Editing an antibody against a helix-turn-helix DNA binding domain protein

Target, a helix-turn-helix DNA binding domain protein: MTTSTVHSRTPQFQLKDRLRLAREQRELEQIEIAAELGMSRATISNYERGVTAPGKLALNAWAAVCGVDPEWLRTGTPGEP

Starting antibody Fv, heavy chain (HC) and light chain (LC), each numbered sequentially: VH: QVQLLQGGAGLLKPSETLSLTCAVYGGSLRGYVWSWIRQPPGKGLEWIGEIDASGYTDYNPSLESRISISVDTSKNQVFLRVRFVTAADTAVYFCSGHTPFTTRYPGMDIWGQGTMVTVSS VL: DIVMTQSPLSLPVTPGEPASISCRSSQSLLGSSGNNYLVWYLQKPGQAPHLLIYLASNRASGVPGRFSGSGSGTDFTLKISRVEVEDVGVYYCMQLKQVPDTFGQGTKLEIK

Co-folded model of the target and the binder:
Amino acid sequence: MTTSTVHSRTPQFQLKDRLRLAREQRELEQIEIAAELGMSRATISNYERGVTAPGKLALNAWAAVCGVDPEWLRTGTPGEP
Amino acid sequence: QVQLLQGGAGLLKPSETLSLTCAVYGGSLRGYVWSWIRQPPGKGLEWIGEIDASGYTDYNPSLESRISISVDTSKNQVFLRVRFVTAADTAVYFCSGHTPFTTRYPGMDIWGQGTMVTVSS
Amino acid sequence: DIVMTQSPLSLPVTPGEPASISCRSSQSLLGSSGNNYLVWYLQKPGQAPHLLIYLASNRASGVPGRFSGSGSGTDFTLKISRVEVEDVGVYYCMQLKQVPDTFGQGTKLEIK
């Protein structure tokens, strides 16, 4: 008979959460990243609420502005070198 | 010149839905942030929320459960709905359009003349 | 919410003299970009507000040069170098660093 250890659940970050975290780690307000991406503040807010998802070009630009791995931003898993 | 023309109901009973229209003439919805702001009689200004030409919104959290802002690009119109109104919603309601207030663009704004909305007590 | 506090609330002035209006925020309005997310509006009697100053210090299109904005962080000032009769109305500061955008209480400028 084997005993198992009960582990606490670790929440997974969804795309909307990774977008917000990437921005916040740069200490950018939504109005600031909106200016960098050429978007409205409301568009940024809608992406971070998960109302709609940014397209591929917007995702890559978000990763570049925030200085994060674009594969991690897209999938939650760091890309391979 | 871009002009904003406001329309909609002015007198409501409690629990009714406030519906206001802001028509944009002489220009496009693109490139502007479209906002609703209200001013109770003799009092200051309160930001209700905003929308861009693509229909993306941000709302004042204090009102979020009761409001919706929408846009109809084919009619060049912006709308505000406020559900379950009370006497506290009595105010002049303004629509406005403004540039995003970044250093890349000159700051400018356009306002409607306001719609007085009275909610009976 | 970021609370905006204006002083004075009432400002009687003589035409030709300077005026100064203070606005303080409960949190810094300075972003990582180096911009201060603070706007000044004027609401003339019977009219909708109109933009005077954006990003704390930039005059909006068509605003006379006698208006200037200054300050950073939590303390901001609107100055009118020489008040004219057409400048009467209520002046509002507003922050847009964080949703919801919030206004000061207003400063009523009157000719004495």

All structures and binding changes here are computed by a structure prediction model, not measured.

1. What do LC V99W and LC D101E do together? Both sit in CDR-L3, where V99 packs against target R41 and D101 forms a salt bridge with it.

Result: Computed binding drops sharply, and the model cannot place the antibody reliably. A bulky indole or a longer acid may crowd R41, but their effects cannot be separated.

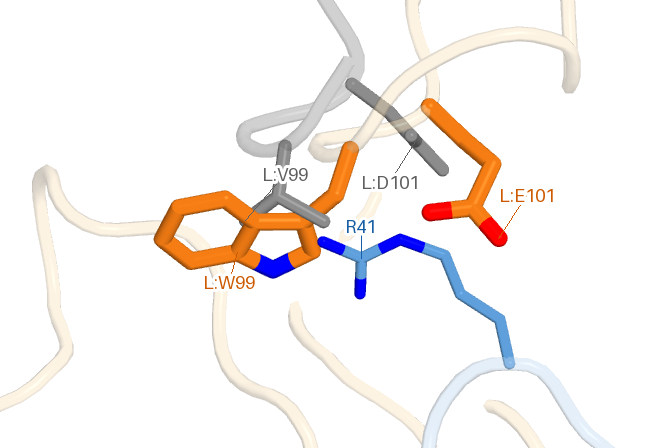
LC V99W and D101E beside target R41, with old side chains gray, new ones orange and target residues blue. Throughout, dashed lines are the polar contacts of just the one model drawn; only those that persist from model to model count as bonds in the text.

2. LC G31, in CDR-L1, only grazes target E32. How does LC G31D fare?

Result: It comes out far behind in the prediction, with no dependable binding mode. The new carboxylate would lie near target E29 and E32, so repulsion is plausible. The loop may also need glycine's flexibility.

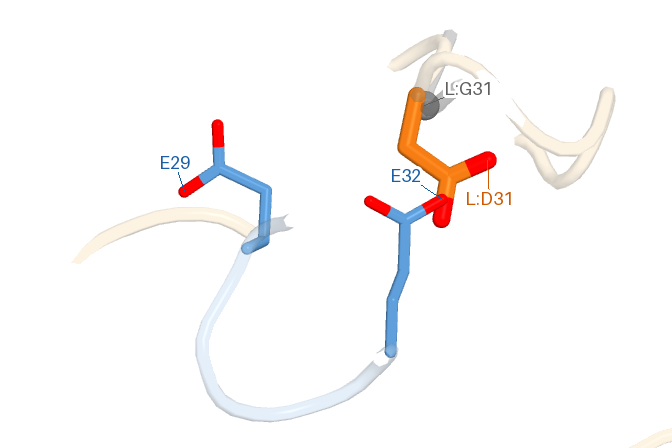
LC G31D, overlaid on the working design's pose, with target E29 and E32.

3. LC V99 rests against target R41. What follows from LC V99I, which adds one carbon?

Result: A predicted loss. I99 still packs against R41, and HC D58 picks up contact with target A42. These contacts do not explain the decline.

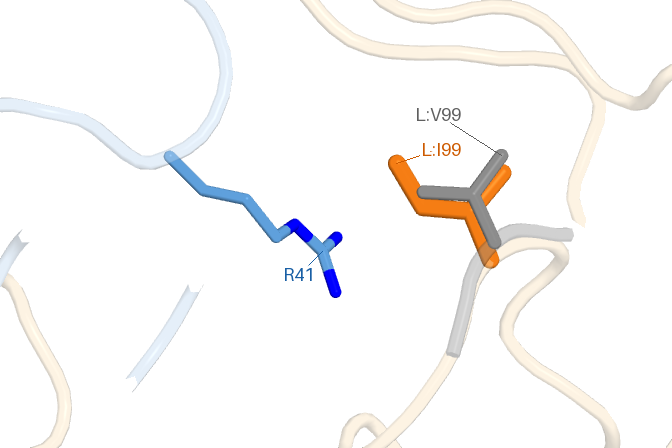
LC V99I next to target R41.

4. HC T57, in CDR-H2, hydrogen bonds through its backbone to target R49. What is the effect of HC T57L?

Result: Computed binding goes down. The backbone keeps its bond to R49 and adds one to target N46, but the leucine side chain finds no packing partner on the target. The cause of the loss is unclear.

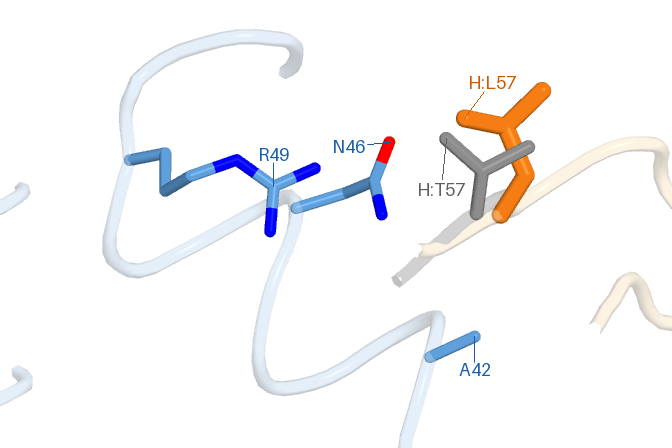
HC T57L with target A42, N46 and R49.

5. HC R104, in CDR-H3, hydrogen bonds to the backbone of target A35. LC Y37, in CDR-L1, packs against target I31 and E32 and hydrogen bonds to E32. What happens with HC R104N plus LC Y37H?

Result: The pair brings a large predicted loss and leaves the docking uncertain. Both replacements are shorter and may fail to reach their partners on this target helix, though neither can be blamed individually.

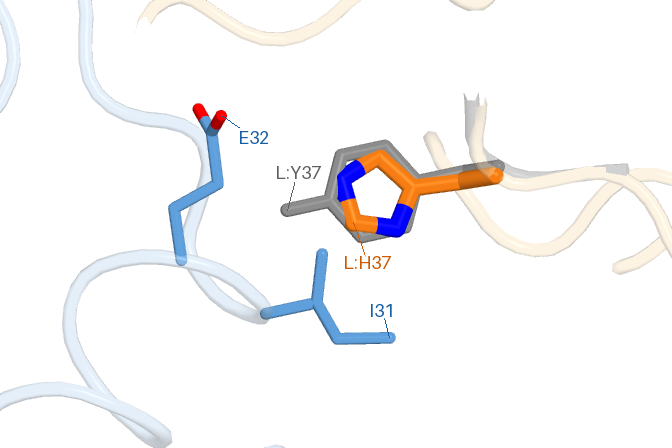
LC Y37H, superimposed on the working design's pose, with target I31 and E32.

6. How does LC G31L compare, putting a nonpolar side chain where glycine just brushes target E32?

Result: The variant comes out behind in the prediction. L31 packs against target E29 and E32, while LC K97 loses its salt bridge to E29. With aspartate also unfavorable, this position probably has little room for a side chain.

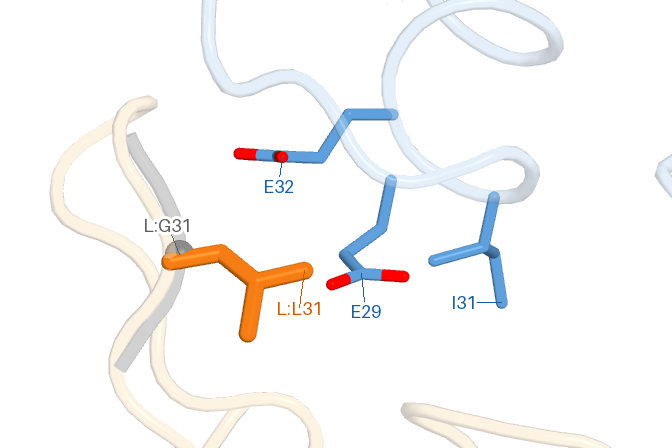
LC G31L among target E29, I31 and E32.

7. HC T57 meets target R49 through its backbone, and LC V99 lies against target R41. What comes of combining HC T57Y and LC V99E?

Result: Computed binding holds about level, so neither edit is kept. Y57 makes backbone hydrogen bonds to target N46 and R49, and E99 adds a salt bridge to its packing with R41. The edits could each be neutral or could offset one another.

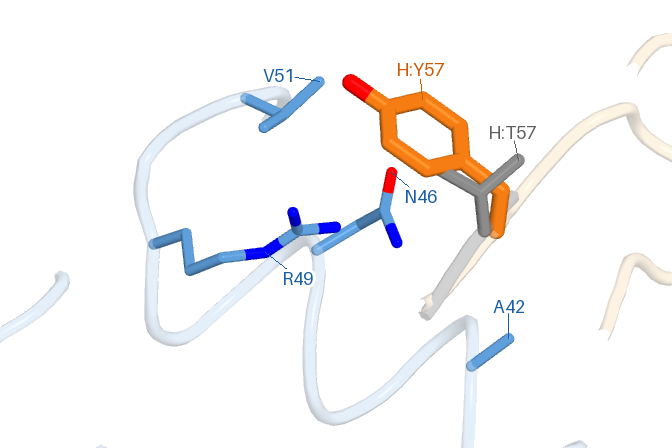
HC T57Y with target A42, N46, R49 and V51.

8. LC S33 packs against target E32 and hydrogen bonds to it through both side chain and backbone. LC L96 packs against target I31, and its backbone bonds to target R41. What do LC S33A and LC L96M change?

Result: The prediction scarcely moves, and the working design stays. A33 retains only the backbone bond, while M96 reproduces leucine's contacts. The serine hydroxyl appears dispensable, at least in this pairing.

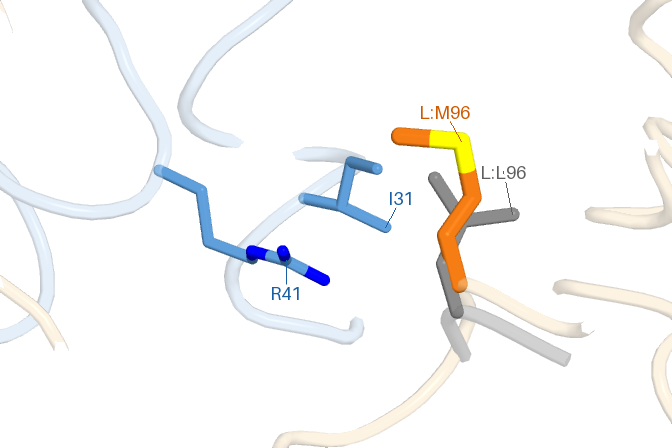
LC L96M with target I31 and R41.

9. LC S32 hydrogen bonds to the backbone of target E27, and its own backbone bonds to target E32. Where does LC S32L leave the design?

Result: Computed binding falls. L32 keeps the bond to E32 and packs against target E27 and L28, but has no hydroxyl for the E27 backbone. LC S33 loses its side-chain bond and packing with E32, and LC K97 its salt bridge to target E29. The added bulk seems to disturb neighboring polar contacts.

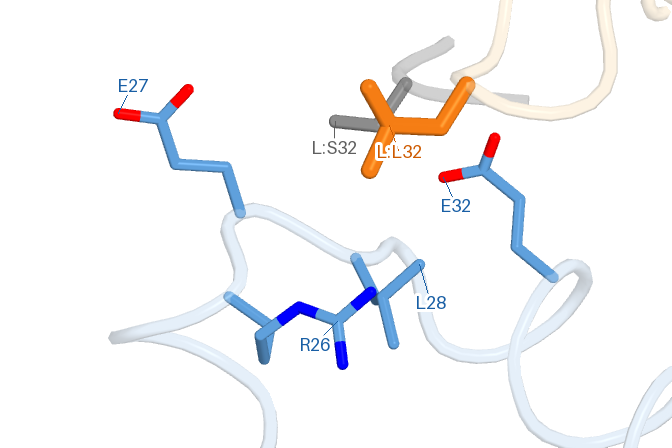
LC S32L with target R26, E27, L28 and E32.

10. LC Y37 lays its ring against target I31 and E32 and hydrogen bonds to E32. What does LC Y37L do?

Result: The predicted loss is large, and no trustworthy complex emerges. Leucine lacks tyrosine's reach, flat ring and hydroxyl. This single edit suggests that Y37 is an anchor, and that its replacement may have contributed in step 5.

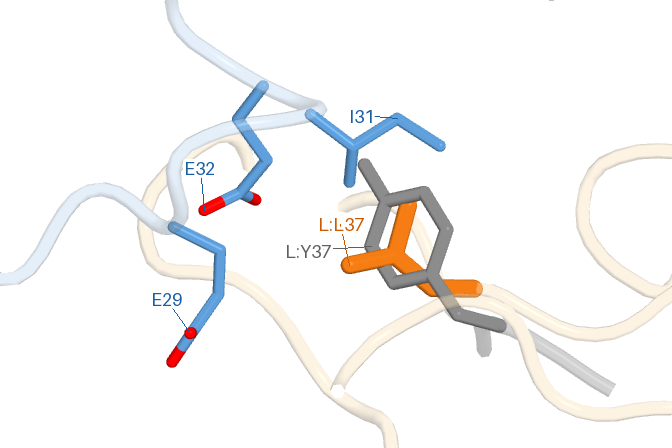
LC Y37L near target E29, I31 and E32.

11. HC Y56, in CDR-H2, packs against target A42, T43, N46 and T52. What is the outcome of HC Y56D?

Result: Computed binding goes up, and this becomes the working design. D56 gives up T52 but still packs against A42, T43 and N46, and now hydrogen bonds to T43 and N46. A compact hydrogen bond acceptor probably suits this polar helix surface better than a large ring.

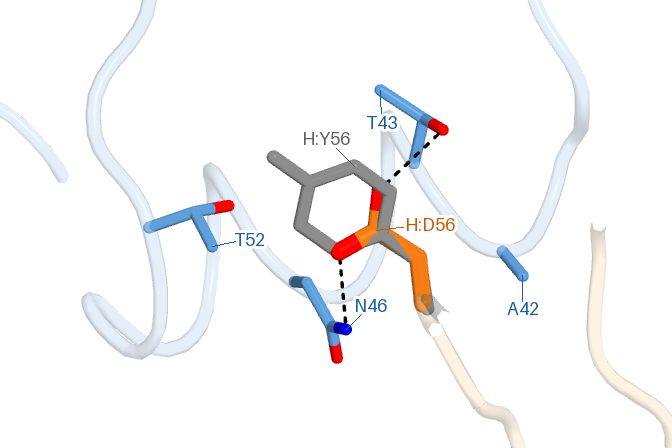
HC Y56D with target A42, T43, N46 and T52.

12. LC S33 packs against and hydrogen bonds to target E32, while LC Q98, in CDR-L3, hardly reaches target E29. How do LC S33R and LC Q98K fare together?

Result: They come out ahead in the prediction, and both join HC D56 in the working design. R33 keeps the backbone bond to E32, packs against target L28 and forms a salt bridge with target E36. K98 forms one with E29. Long, positive side chains likely complement this acidic patch, though the credit belongs to the pair.

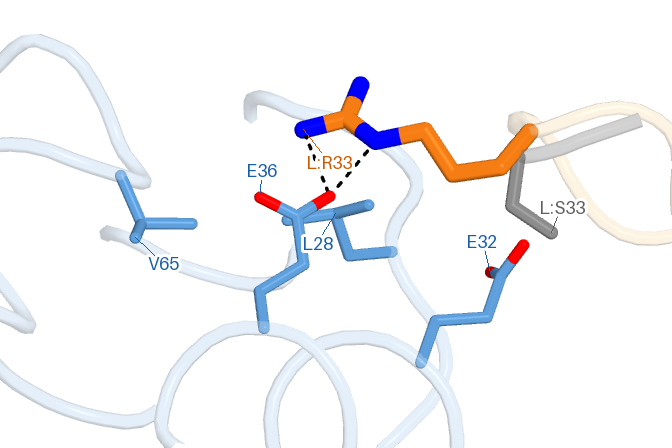
LC S33R with target L28, E32, E36 and V65.

13. HC T57 still hydrogen bonds through its backbone to target R49. What does HC T57Y do alone on the current working design?

Result: A predicted gain, and the edit is carried forward. Y57 preserves the backbone bond and also packs against R49, while HC D58 gains packing with target S45. An aromatic ring can lie favorably along arginine, which may explain the benefit. That packing is absent with leucine in step 4 and with tyrosine in step 7, where both the background and the accompanying edit differ.

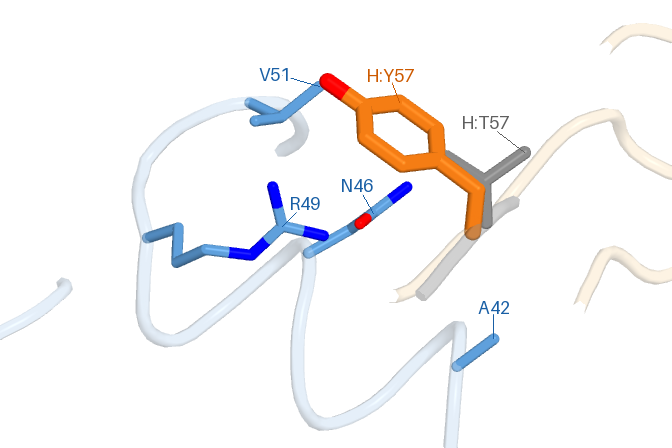
HC T57Y alongside target A42, N46, R49 and V51.

14. HC G55, in CDR-H2, makes only glancing contact with target N46. What follows from HC G55S?

Result: Computed binding is essentially unchanged, and glycine stays. Serine remains just as peripheral, apparently with no partner for its hydroxyl. Elsewhere, LC R33 comes close to the like-charged target R26, with no evident net cost.

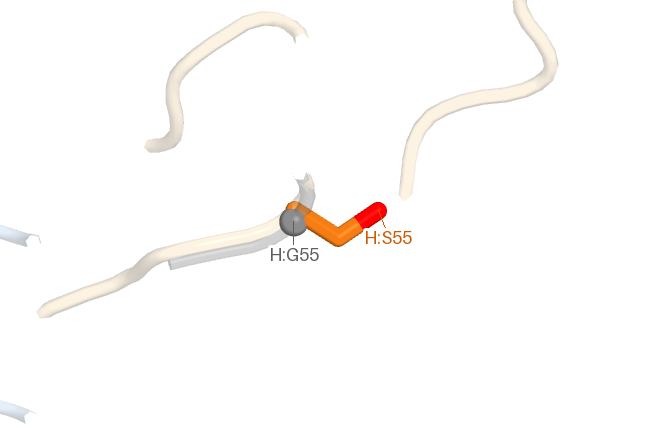
HC G55S, with no target residue near enough to be drawn.

15. HC D56 packs against target A42, T43 and N46 and hydrogen bonds to the latter two. What happens when HC D56N removes its charge?

Result: The two tie, roughly, in the prediction, and aspartate is retained. N56 makes the same contacts, suggesting that size and hydrogen bonding matter more here than charge.

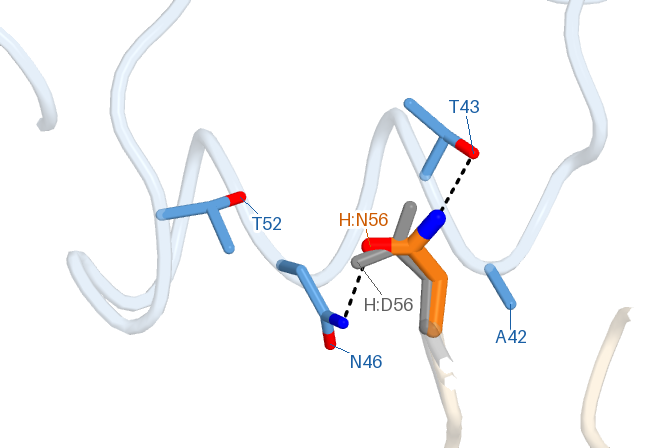
HC D56N with target A42, T43, N46 and T52.

The best design overall comes from step 13 and carries HC Y56D, HC T57Y, LC S33R and LC Q98K. Its interface is modelled confidently, and it comes out far ahead of the start in predicted binding.

Final sequence: VH: QVQLLQGGAGLLKPSETLSLTCAVYGGSLRGYVWSWIRQPPGKGLEWIGEIDASGDYDYNPSLESRISISVDTSKNQVFLRVRFVTAADTAVYFCSGHTPFTTRYPGMDIWGQGTMVTVSS VL: DIVMTQSPLSLPVTPGEPASISCRSSQSLLGSRGNNYLVWYLQKPGQAPHLLIYLASNRASGVPGRFSGSGSGTDFTLKISRVEVEDVGVYYCMQLKKVPDTFGQGTKLEIK

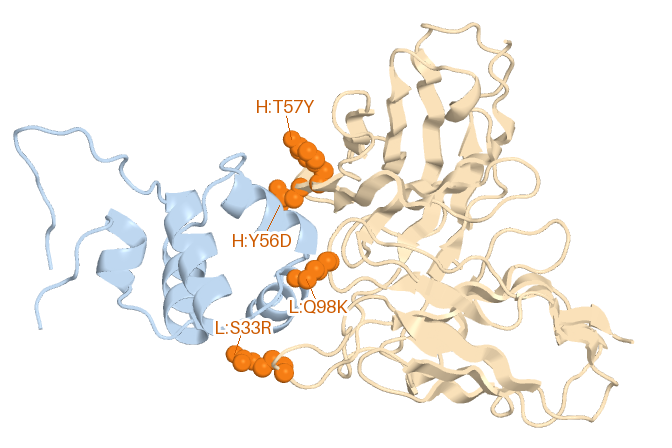
The whole final complex, with the target pale blue, the antibody pale orange and side chains that differ from the start as orange spheres.

The predictions favor a binder that matches two differently charged parts of this target. On the stretch from target S40 to R49, HC E50 and LC D101 supply acids for R41, with LC V99 packed alongside. HC D52 and D58 hydrogen bond to target S40, T43 and S45, although these HC residues and E50 go untested. HC 56 favors a short polar side chain, aspartate or asparagine, for target T43 and N46, and HC 57 favors tyrosine when it can pack against R49.

On the acidic stretch from target E27 to E36, the predictions favor long, positive side chains: LC K97 and K98 for E29, and LC R33 for E36. Target I31 takes nonpolar packing from LC Y37 and LC 96, where methionine appears to serve about as well as leucine. The starting CDR-H3 contacts with target A35, the HC D58 salt bridge to R49 and the LC Y37 hydrogen bond to E32 are absent from the final model, so they look less central.

The predictions argue for keeping LC G31 and S32 small, and against an acid at LC 31, leucine at LC 37 or HC 57, and larger nonpolar side chains at LC 99. Added packing brings no computed benefit in the steps where it displaces the salt bridge to target E29.